The starting design was a 63-residue minibinder that laid two helices and their connecting loop against a putative tRNA (cytidine(34)-2'-O)-methyltransferase.

Target sequence: MNIVALHVVLYQPEIPANTGNIARTCAATNTTLHLIRPLGFSTDDKMLKRAGLDYWEFVNVVYHDSLEELFEAYKKGKFFFITKFGQQPHTSFDYTDLDEDYFFVFGRETSGLPKDLIQNNMDRCLRLPMTEHVRSLNLSNTAAILVYEALRQQNYRDLK

Starting design: MTEKELHYRDLIKDSVDYYVHIADDKLSFDEAVEEVKEQFKKFGVDFYVDDDGNFHFDFNFDQ

Here is the predicted structure of the unmutated complex.
Amino acid sequence: MNIVALHVVLYQPEIPANTGNIARTCAATNTTLHLIRPLGFSTDDKMLKRAGLDYWEFVNVVYHDSLEELFEAYKKGKFFFITKFGQQPHTSFDYTDLDEDYFFVFGRETSGLPKDLIQNNMDRCLRLPMTEHVRSLNLSNTAAILVYEALRQQNYRDLK
Amino acid sequence: MTEKELHYRDLIKDSVDYYVHIADDKLSFDEAVEEVKEQFKKFGVDFYVDDDGNFHFDFNFDQ
């Protein structure tokens, strides 16, 4: 049995609809969802229902008070930072090792990841290639693309 | 519009679309607009949708 999972990390997410969509992707793929506090919305039962987070109960959700706390908890993890400043496409990295934990880290919807984090980790920053007709993709679309690229490289593990 | 204003416009439209078309417990368009207006107040952003379906924004960042 493979106990190593893909991981999506939302740094201080602000918009509940995006987190709801991402949780659905995580439920569908057995991906662990990490939420770095503070959140821009409440995760109590009433707020989850109001936000349309129907899949929350099927997701392994882990809360952290900082990115540093996450990095300390997963010292051997492979972390990739999704940012408009990334110089490499999402397909540039090897996600094939089923004994590794791969983390896709996404910033706040309004302001992205901290600039010092990006500057200190540029070699692991990535961006989805896209035409100039759009400014960006919705965070939830980007997360799904990253998760499924890793899954594609892993031949979809045990998913049908 | 500024880059920041365009970014918030996209976030708002995506959120309304989520509640109308994607969520399992969908909202009517008017319900979705009211919900998203409430969610975005903390950013200093308000909006309304006219009879033709066009969004009109009022940006007041950092008050």

All structures and changes in binding described here were predicted by computer, and none was measured experimentally.

Along the binder's first helix, Glu3 and Leu6 met target Arg135, while His7, Tyr8 and Leu11 lay against the target loop bearing Glu109 and Thr110. Binder Asp14 hydrogen-bonded to target Asn138, and binder Tyr18 and Tyr19 rested on target Ala17. In the connecting loop, Asp24 hydrogen-bonded to target Tyr55, close to the like charge of target Asp54. From the second helix, Gln39, Phe40 and Phe43 covered the target's Glu14 to Pro16. Each step made one or two swaps in the incumbent, the best binder design up to that point.

The first step changed glutamate 35 to tyrosine, at a second-helix position with no persistent target contact. Adding this swap was predicted to make binding weaker, and it was discarded. The ring did settle against target Met47 and Arg50, but that packing may have been worth less than a negative charge in the neighbourhood of the arginine.

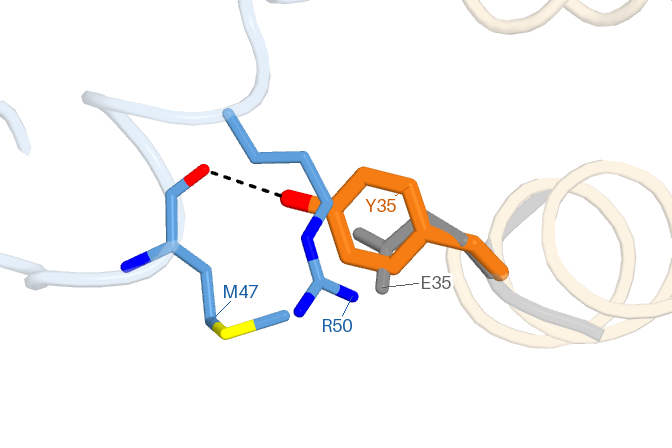
Glutamate 35 to tyrosine near target Met47 and Arg50, with the old side chain gray, the new one orange and target residues blue. In every panel, a dashed line is a polar contact in that particular model; the description keeps to bonds found in a majority of the models.

Next came isoleucine 22 to valine, in the first helix, where the isoleucine grazed target Asn21 and Arg24. The variant's predicted affinity stayed about level with the incumbent's, so the starting design remained. Valine grazed the same residues, suggesting that a slightly smaller branched side chain could do the same job.

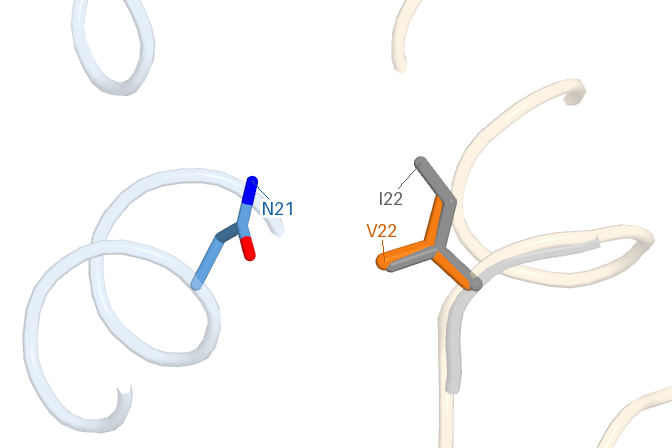
Isoleucine 22 to valine, beside target Asn21.

The third step changed phenylalanine 29 to leucine, replacing a second-helix ring that had no lasting contact with the target. Modelled binding improved, and the variant became the incumbent. Leucine also stayed off the target, but elsewhere binder Tyr18 gained packing on target Gly52, Tyr19 a hydrogen bond to the backbone of target Ala51, and Asp24 a backbone hydrogen bond to target Asp54. The swap may have acted indirectly, by altering how the binder's helices sat together.

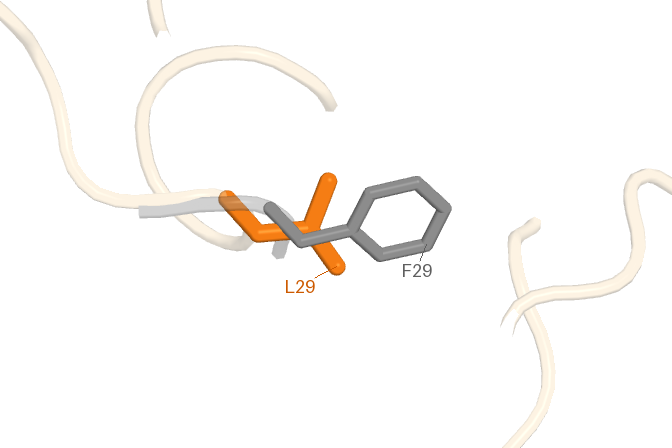
Phenylalanine 29 to leucine, with no target residue near enough to draw.

Leucine 6 to glutamate was then paired with histidine 7 to asparagine, both in the first helix. In this incumbent the leucine no longer touched the target consistently, while the histidine hydrogen-bonded to the backbone of target Glu109. The computed consequence for complex formation was a gain, and both swaps were carried forward. Asn7 preserved the hydrogen bond, and Glu6 formed a salt bridge with target Arg135, although binder Leu11 lost its packing on target Ile15. The new charge pair was a plausible cause, but the swaps were not separated in this step.

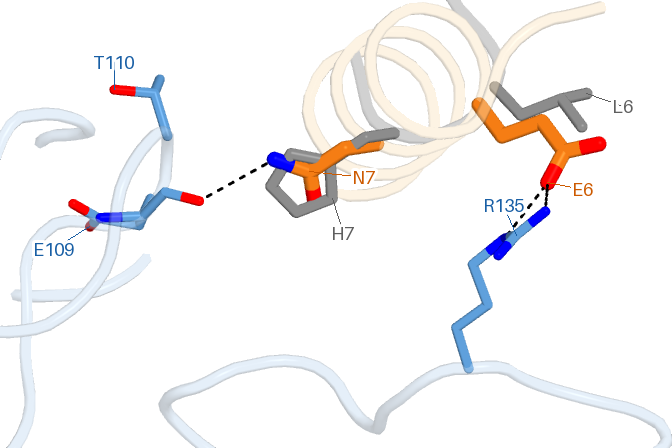
Leucine 6 to glutamate and histidine 7 to asparagine, with target Glu109, Thr110 and Arg135.

The fifth step combined asparagine 7 to tyrosine with arginine 9 to glutamate. The asparagine held the backbone of target Glu109, whereas the arginine had no regular partner on the target. Predicted binding dropped, and neither swap was kept. Tyr7 retained the hydrogen bond and added packing on Glu109; further along, binder Tyr18 reached target Gly20 and binder Tyr19 left target Ala17. These contacts offered no clear explanation for the drop.

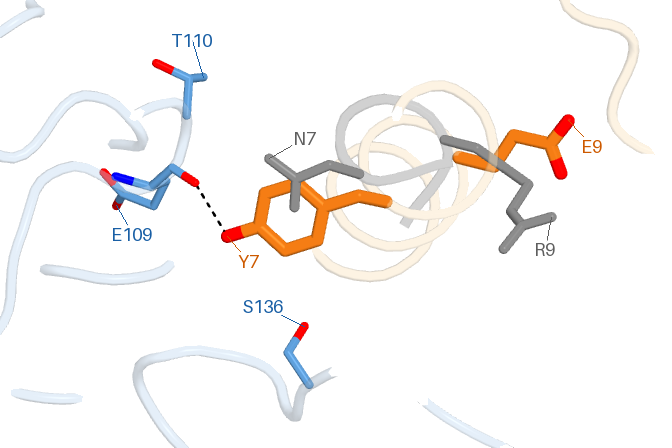
Asparagine 7 to tyrosine and arginine 9 to glutamate, with target Glu109, Thr110 and Ser136.

Glutamate 6 to isoleucine and asparagine 7 to glutamine altered the residues that engaged target Arg135 and the Glu109 backbone, respectively. Together they left the modelled hold on the target looser, and the incumbent stood. Gln7 bonded to the backbones of both target Glu109 and Thr110, but Ile6 found no stable contact, and binder Phe43 came off target Glu14. Losing the salt bridge may have outweighed whatever the longer amide added.

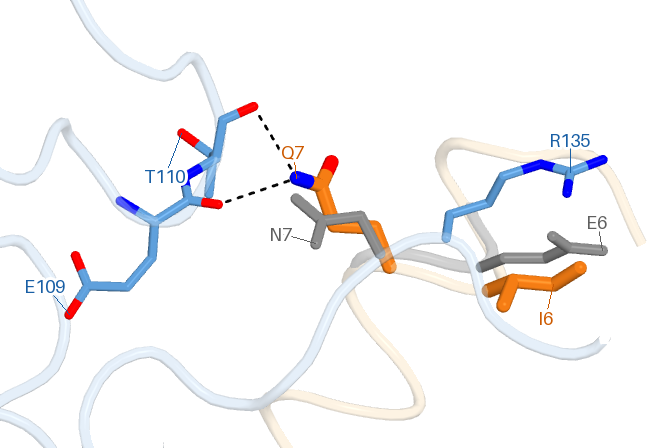
Glutamate 6 to isoleucine and asparagine 7 to glutamine, with target Glu109, Thr110 and Arg135.

The seventh step made a swap in each helix, tyrosine 19 to lysine and glutamine 39 to leucine. The tyrosine then lay against target Ala17 and Arg50, and the glutamine against target Pro16. Adding the pair was expected to make binding far weaker, and it was rejected. Leu39 spread over target Ile15, Pro16 and Met47, and several first-helix contacts shifted, while Lys19 brought a positive charge close to Arg50. Trading aromatic packing for repulsion probably contributed to the loss.

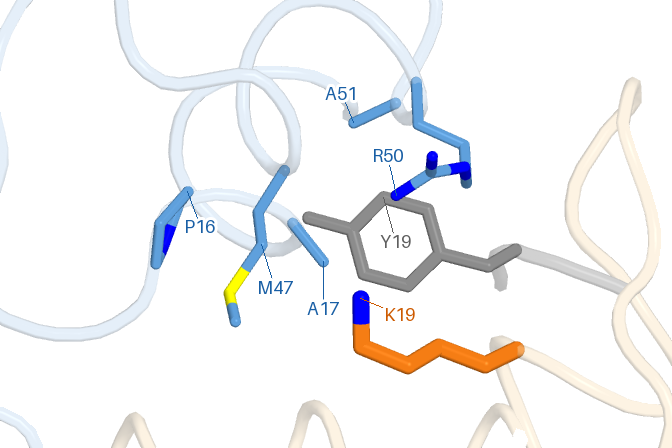
Tyrosine 19 to lysine, with target Ala17, Arg50 and Ala51.

Tyrosine 8 to phenylalanine was next tried with aspartate 14 to glutamate. In the first helix, the tyrosine leaned on target Thr110, and the aspartate both touched and hydrogen-bonded to target Asn138. The variant's predicted affinity rose above the incumbent's, and it took over. Both new residues kept those contacts, while binder Asp25 gained packing and a salt bridge with target Lys49, and binder Tyr19 moved off target Ala17. The hydroxyl at position 8 seemed dispensable, and the longer acid may have let the binder sit differently, but neither swap could be credited alone.

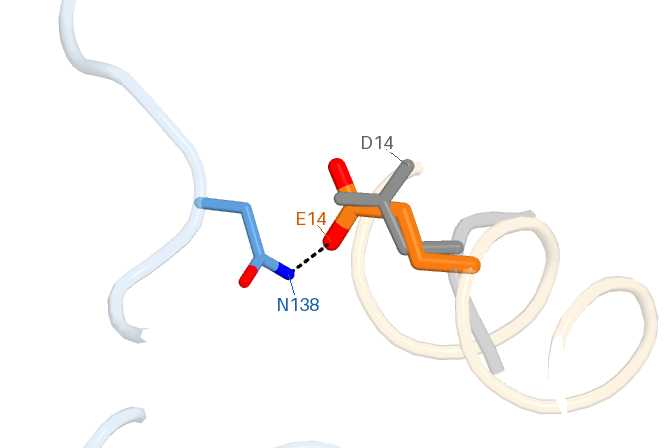
Aspartate 14 to glutamate, beside target Asn138.

The ninth step joined tyrosine 19 to phenylalanine with aspartate 25 to serine. The tyrosine now rested on target Ala51 and hydrogen-bonded to its backbone, and the loop aspartate paired with target Lys49. For complex formation, the predicted result was a large loss, and the swaps were dropped. The variant could not be placed reliably on the target, so its contacts were unknown. Removing both a hydroxyl and a charge plausibly released this end of the binder.

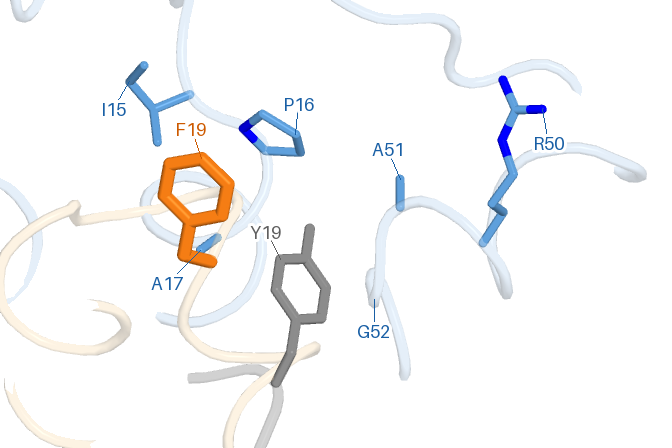
Tyrosine 19 to phenylalanine, with the variant overlaid on the earlier design's pose near target Ala17, Arg50, Ala51 and Gly52.

Isoleucine 22 to alanine shortened a side chain that only brushed target Asn21. Computed binding fell sharply, and the isoleucine stayed. Ala22 brushed target Arg24 instead, while binder Tyr18 lost its packing and backbone hydrogen bond with target Gly52, and binder Glu3 lost its salt bridge to target Arg135. Since valine had been tolerated in the starting design, some bulk here probably helped to seat the helix.

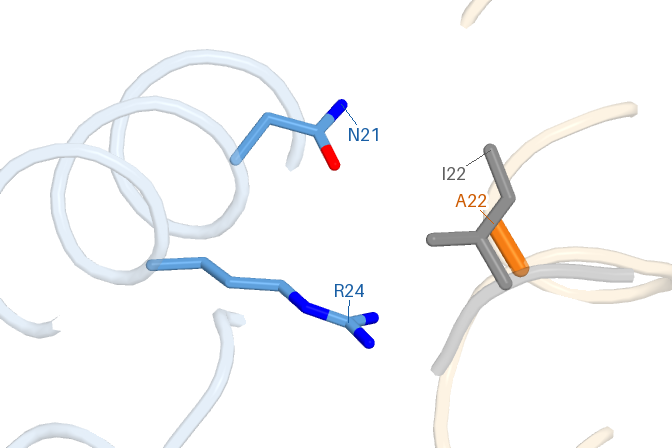
Isoleucine 22 to alanine, with target Asn21 and Arg24.

The eleventh step changed glutamate 3 to phenylalanine, near the start of the first helix, where the acid formed salt bridges with target Lys84 and Arg135. The swap left the predicted hold far looser and was not retained. Phe3 still lay against Arg135, but both bridges were gone, as was the distant pairing of binder Asp25 with target Lys49. Packing apparently could not substitute for charge at this basic patch.

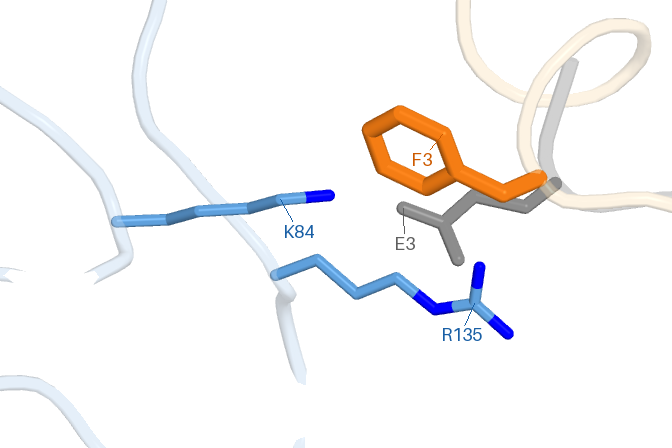
Glutamate 3 to phenylalanine, with target Lys84 and Arg135.

Tyrosine 19 to phenylalanine then returned alongside alanine 23 to leucine. The tyrosine was bonded to the backbone of target Ala51, and the loop alanine made glancing contact with target Asp54. Adding these swaps was predicted to weaken binding greatly, and the incumbent remained. No dependable model of the complex emerged. The missing hydroxyl was again a suspect, although the bulkier loop residue could also have mattered.

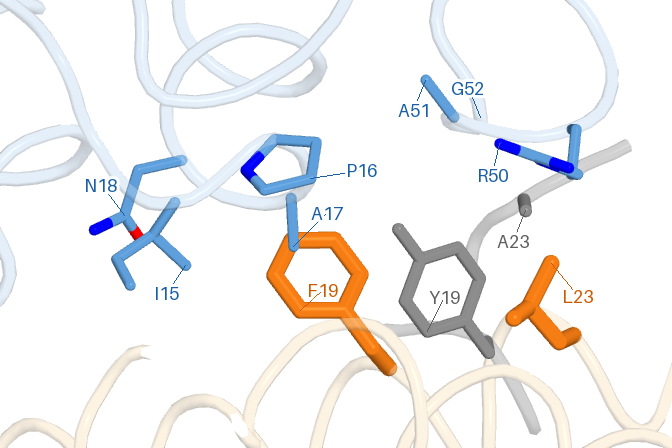
Tyrosine 19 to phenylalanine and alanine 23 to leucine, overlaid on the earlier design's pose near target Ala17, Arg50, Ala51 and Gly52.

The thirteenth step coupled glutamate 3 to phenylalanine with leucine 11 to serine. The glutamate bridged target Lys84 and Arg135, and the leucine, midway along the first helix, pressed against target Glu109. Expected affinity sank far below the incumbent's, and the pair was set aside. The binder's position became uncertain, which had not happened with Phe3 alone, so the small, polar serine may have removed further support.

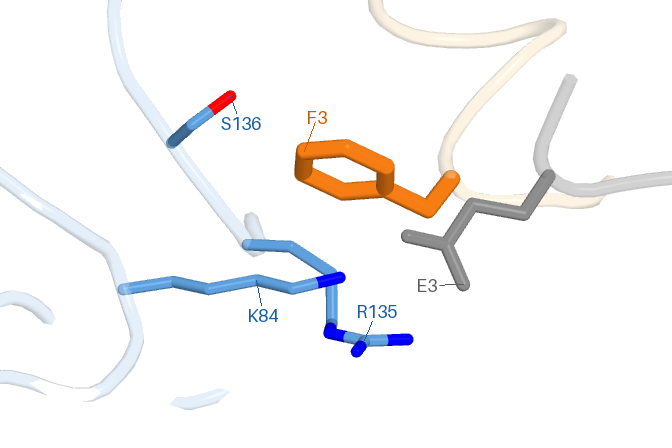
Glutamate 3 to phenylalanine, with target Lys84, Arg135 and Ser136.

Leucine 11 to isoleucine and glutamine 39 to asparagine changed residues that rested on target Glu109 and Pro16, respectively. Modelled binding worsened greatly, and neither was adopted. There was no trustworthy arrangement from which to read contacts. Although both swaps preserved chemical character, isoleucine branches nearer the backbone, asparagine is shorter, and each favors helices less than the residue it replaced, so fit or helix stability may have suffered.

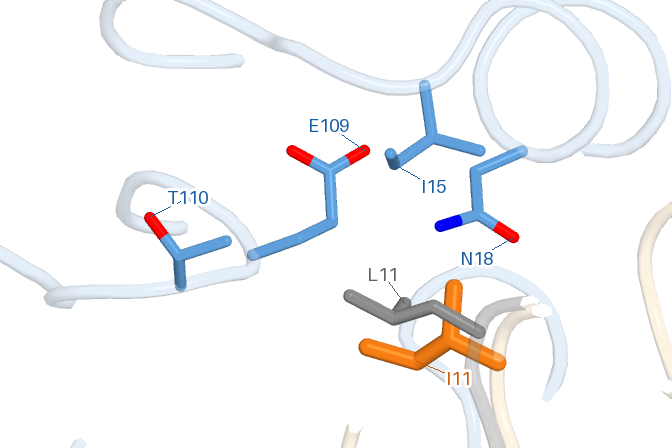
Leucine 11 to isoleucine, with target Ile15, Asn18, Glu109 and Thr110.

In the fifteenth step, tyrosine 19 to phenylalanine was made alone, at the residue that touched target Ala51 and bonded to its backbone. The computed effect on complex formation was a large loss, and tyrosine was retained. Phe19 still touched Ala51 but could not form the hydrogen bond, and a new salt bridge from binder Asp10 to target Arg135 did not compensate. This swap isolated the hydroxyl and suggested that its absence had also burdened both earlier pairs containing Phe19.

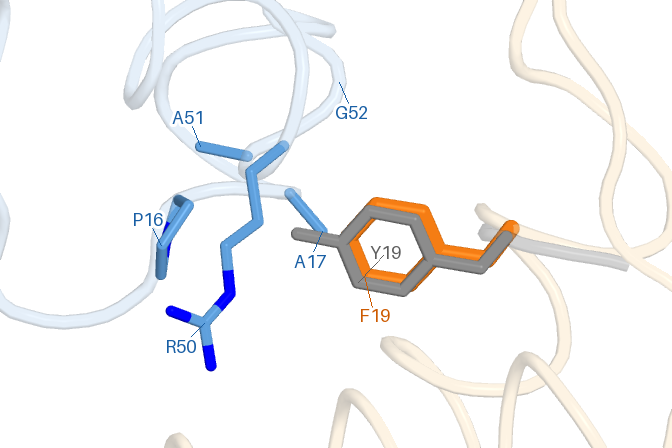
Tyrosine 19 to phenylalanine, with target Ala17, Arg50, Ala51 and Gly52.

Glutamate 6 to arginine reversed the charge of a residue salt-bridged to target Arg135. Predicted binding dropped steeply, and the swap was discarded. Arg6 found no lasting partner, and binder Asp25 lost its contacts with target Lys49. Like the earlier variants with leucine or isoleucine here, the result was consistent with a preference for an acid facing Arg135.

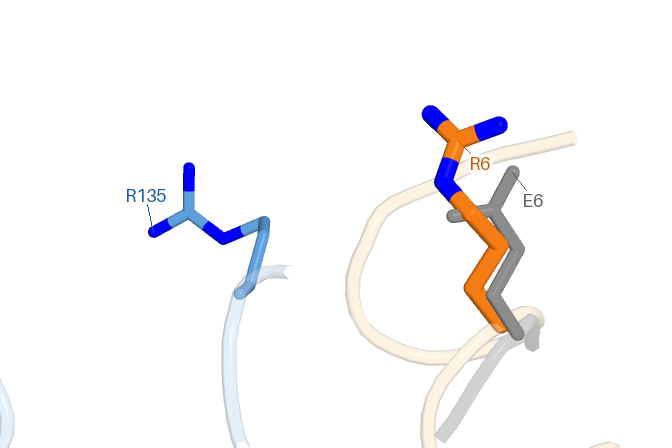
Glutamate 6 to arginine, beside target Arg135.

The seventeenth step changed phenylalanine 8 to glutamine and phenylalanine 43 to glutamate. The rings, one from each helix, both lay against target Thr110, and Phe43 also met target Glu14. The swaps left the expected hold far looser, and the incumbent was unchanged. The complex could not be modelled with confidence. Polar replacements may have dismantled a shared aromatic surface, and Glu43 may also have been repelled by the target's Glu14.

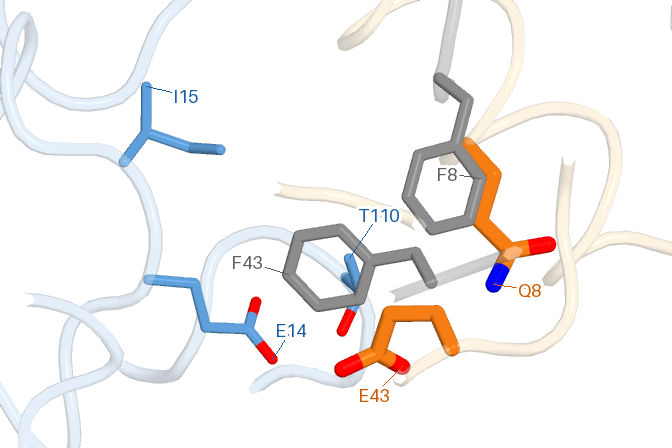
Phenylalanine 8 to glutamine and phenylalanine 43 to glutamate, with target Glu14, Ile15 and Thr110.

Lysine 13 to tyrosine was combined with tyrosine 18 to phenylalanine, both in the first helix. The lysine had no consistent target contact, whereas Tyr18 nestled against target Ala17, Asn21 and Gly52 and hydrogen-bonded to the Gly52 backbone. Adding the pair was predicted to make binding far weaker, and it was rejected. Tyr13 stayed off the target, and Phe18 touched target Ala17, Asn21 and Ala51 without the hydrogen bond. Binder Tyr19 and Asp24 also lost their bonds to target Ala51 and Asp54. The Tyr18 hydroxyl may have helped align this region, though an effect of Tyr13 could not be excluded.

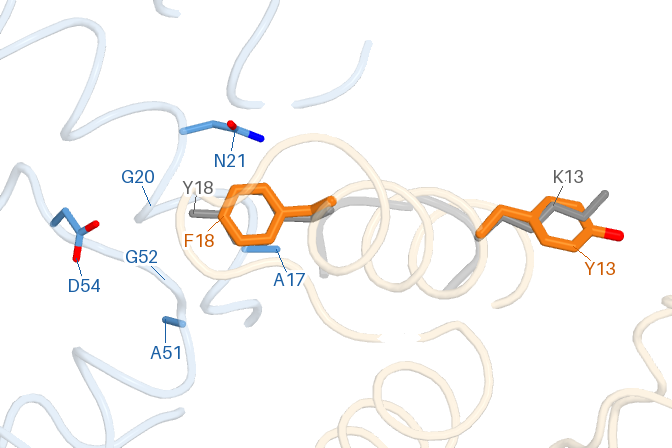
Lysine 13 to tyrosine and tyrosine 18 to phenylalanine, with target Ala17, Asn21, Ala51, Gly52 and Asp54.

The best design overall was therefore the incumbent from the eighth step, which had a confidently modelled interface and was predicted to bind far better than the start. It carried leucine 6 to glutamate, histidine 7 to asparagine, tyrosine 8 to phenylalanine, aspartate 14 to glutamate and phenylalanine 29 to leucine.

Final design: MTEKEENFRDLIKESVDYYVHIADDKLSLDEAVEEVKEQFKKFGVDFYVDDDGNFHFDFNFDQ

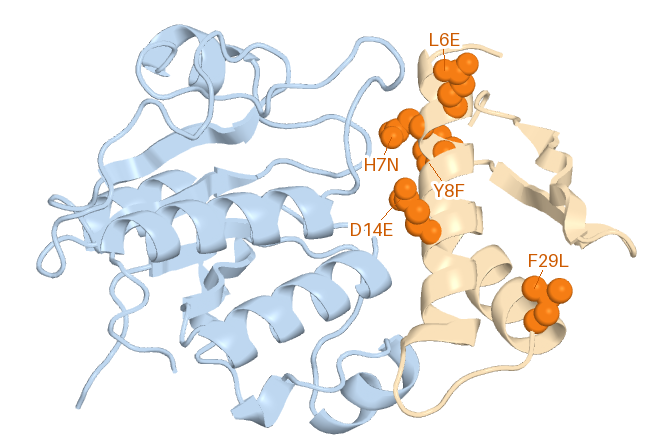
The final complex, with the target pale blue, the binder pale orange and side chains that differ from the start as orange spheres.

Against this target, the predictions favored acids at binder positions 3 and 6, facing the basic patch of target Lys84 and Arg135. Toward the other end of the first helix they favored tyrosines at 18 and 19, whose hydroxyls reached the backbone of target Gly52 and Ala51, with the firmest evidence at 19. Between these sites, the preferred binder placed Asn7 and Leu11 on target Glu109, Phe8 and Phe43 on target Thr110, Glu14 on target Asn138 and Gln39 on target Pro16, while its loop paired Asp25 with target Lys49. Those choices were tested only in paired swaps. Leucine at 29 and a branched hydrophobic residue at 22 were also favored, despite little or no target contact.

The predictions argued against removing or reversing the negative charges near target Arg135, placing lysine beside target Arg50, stripping the hydroxyls that bonded to the target backbone, and making the central packing residues smaller or polar. Extra contact at one side chain was an unreliable guide, since several variants gained it while their predicted binding declined.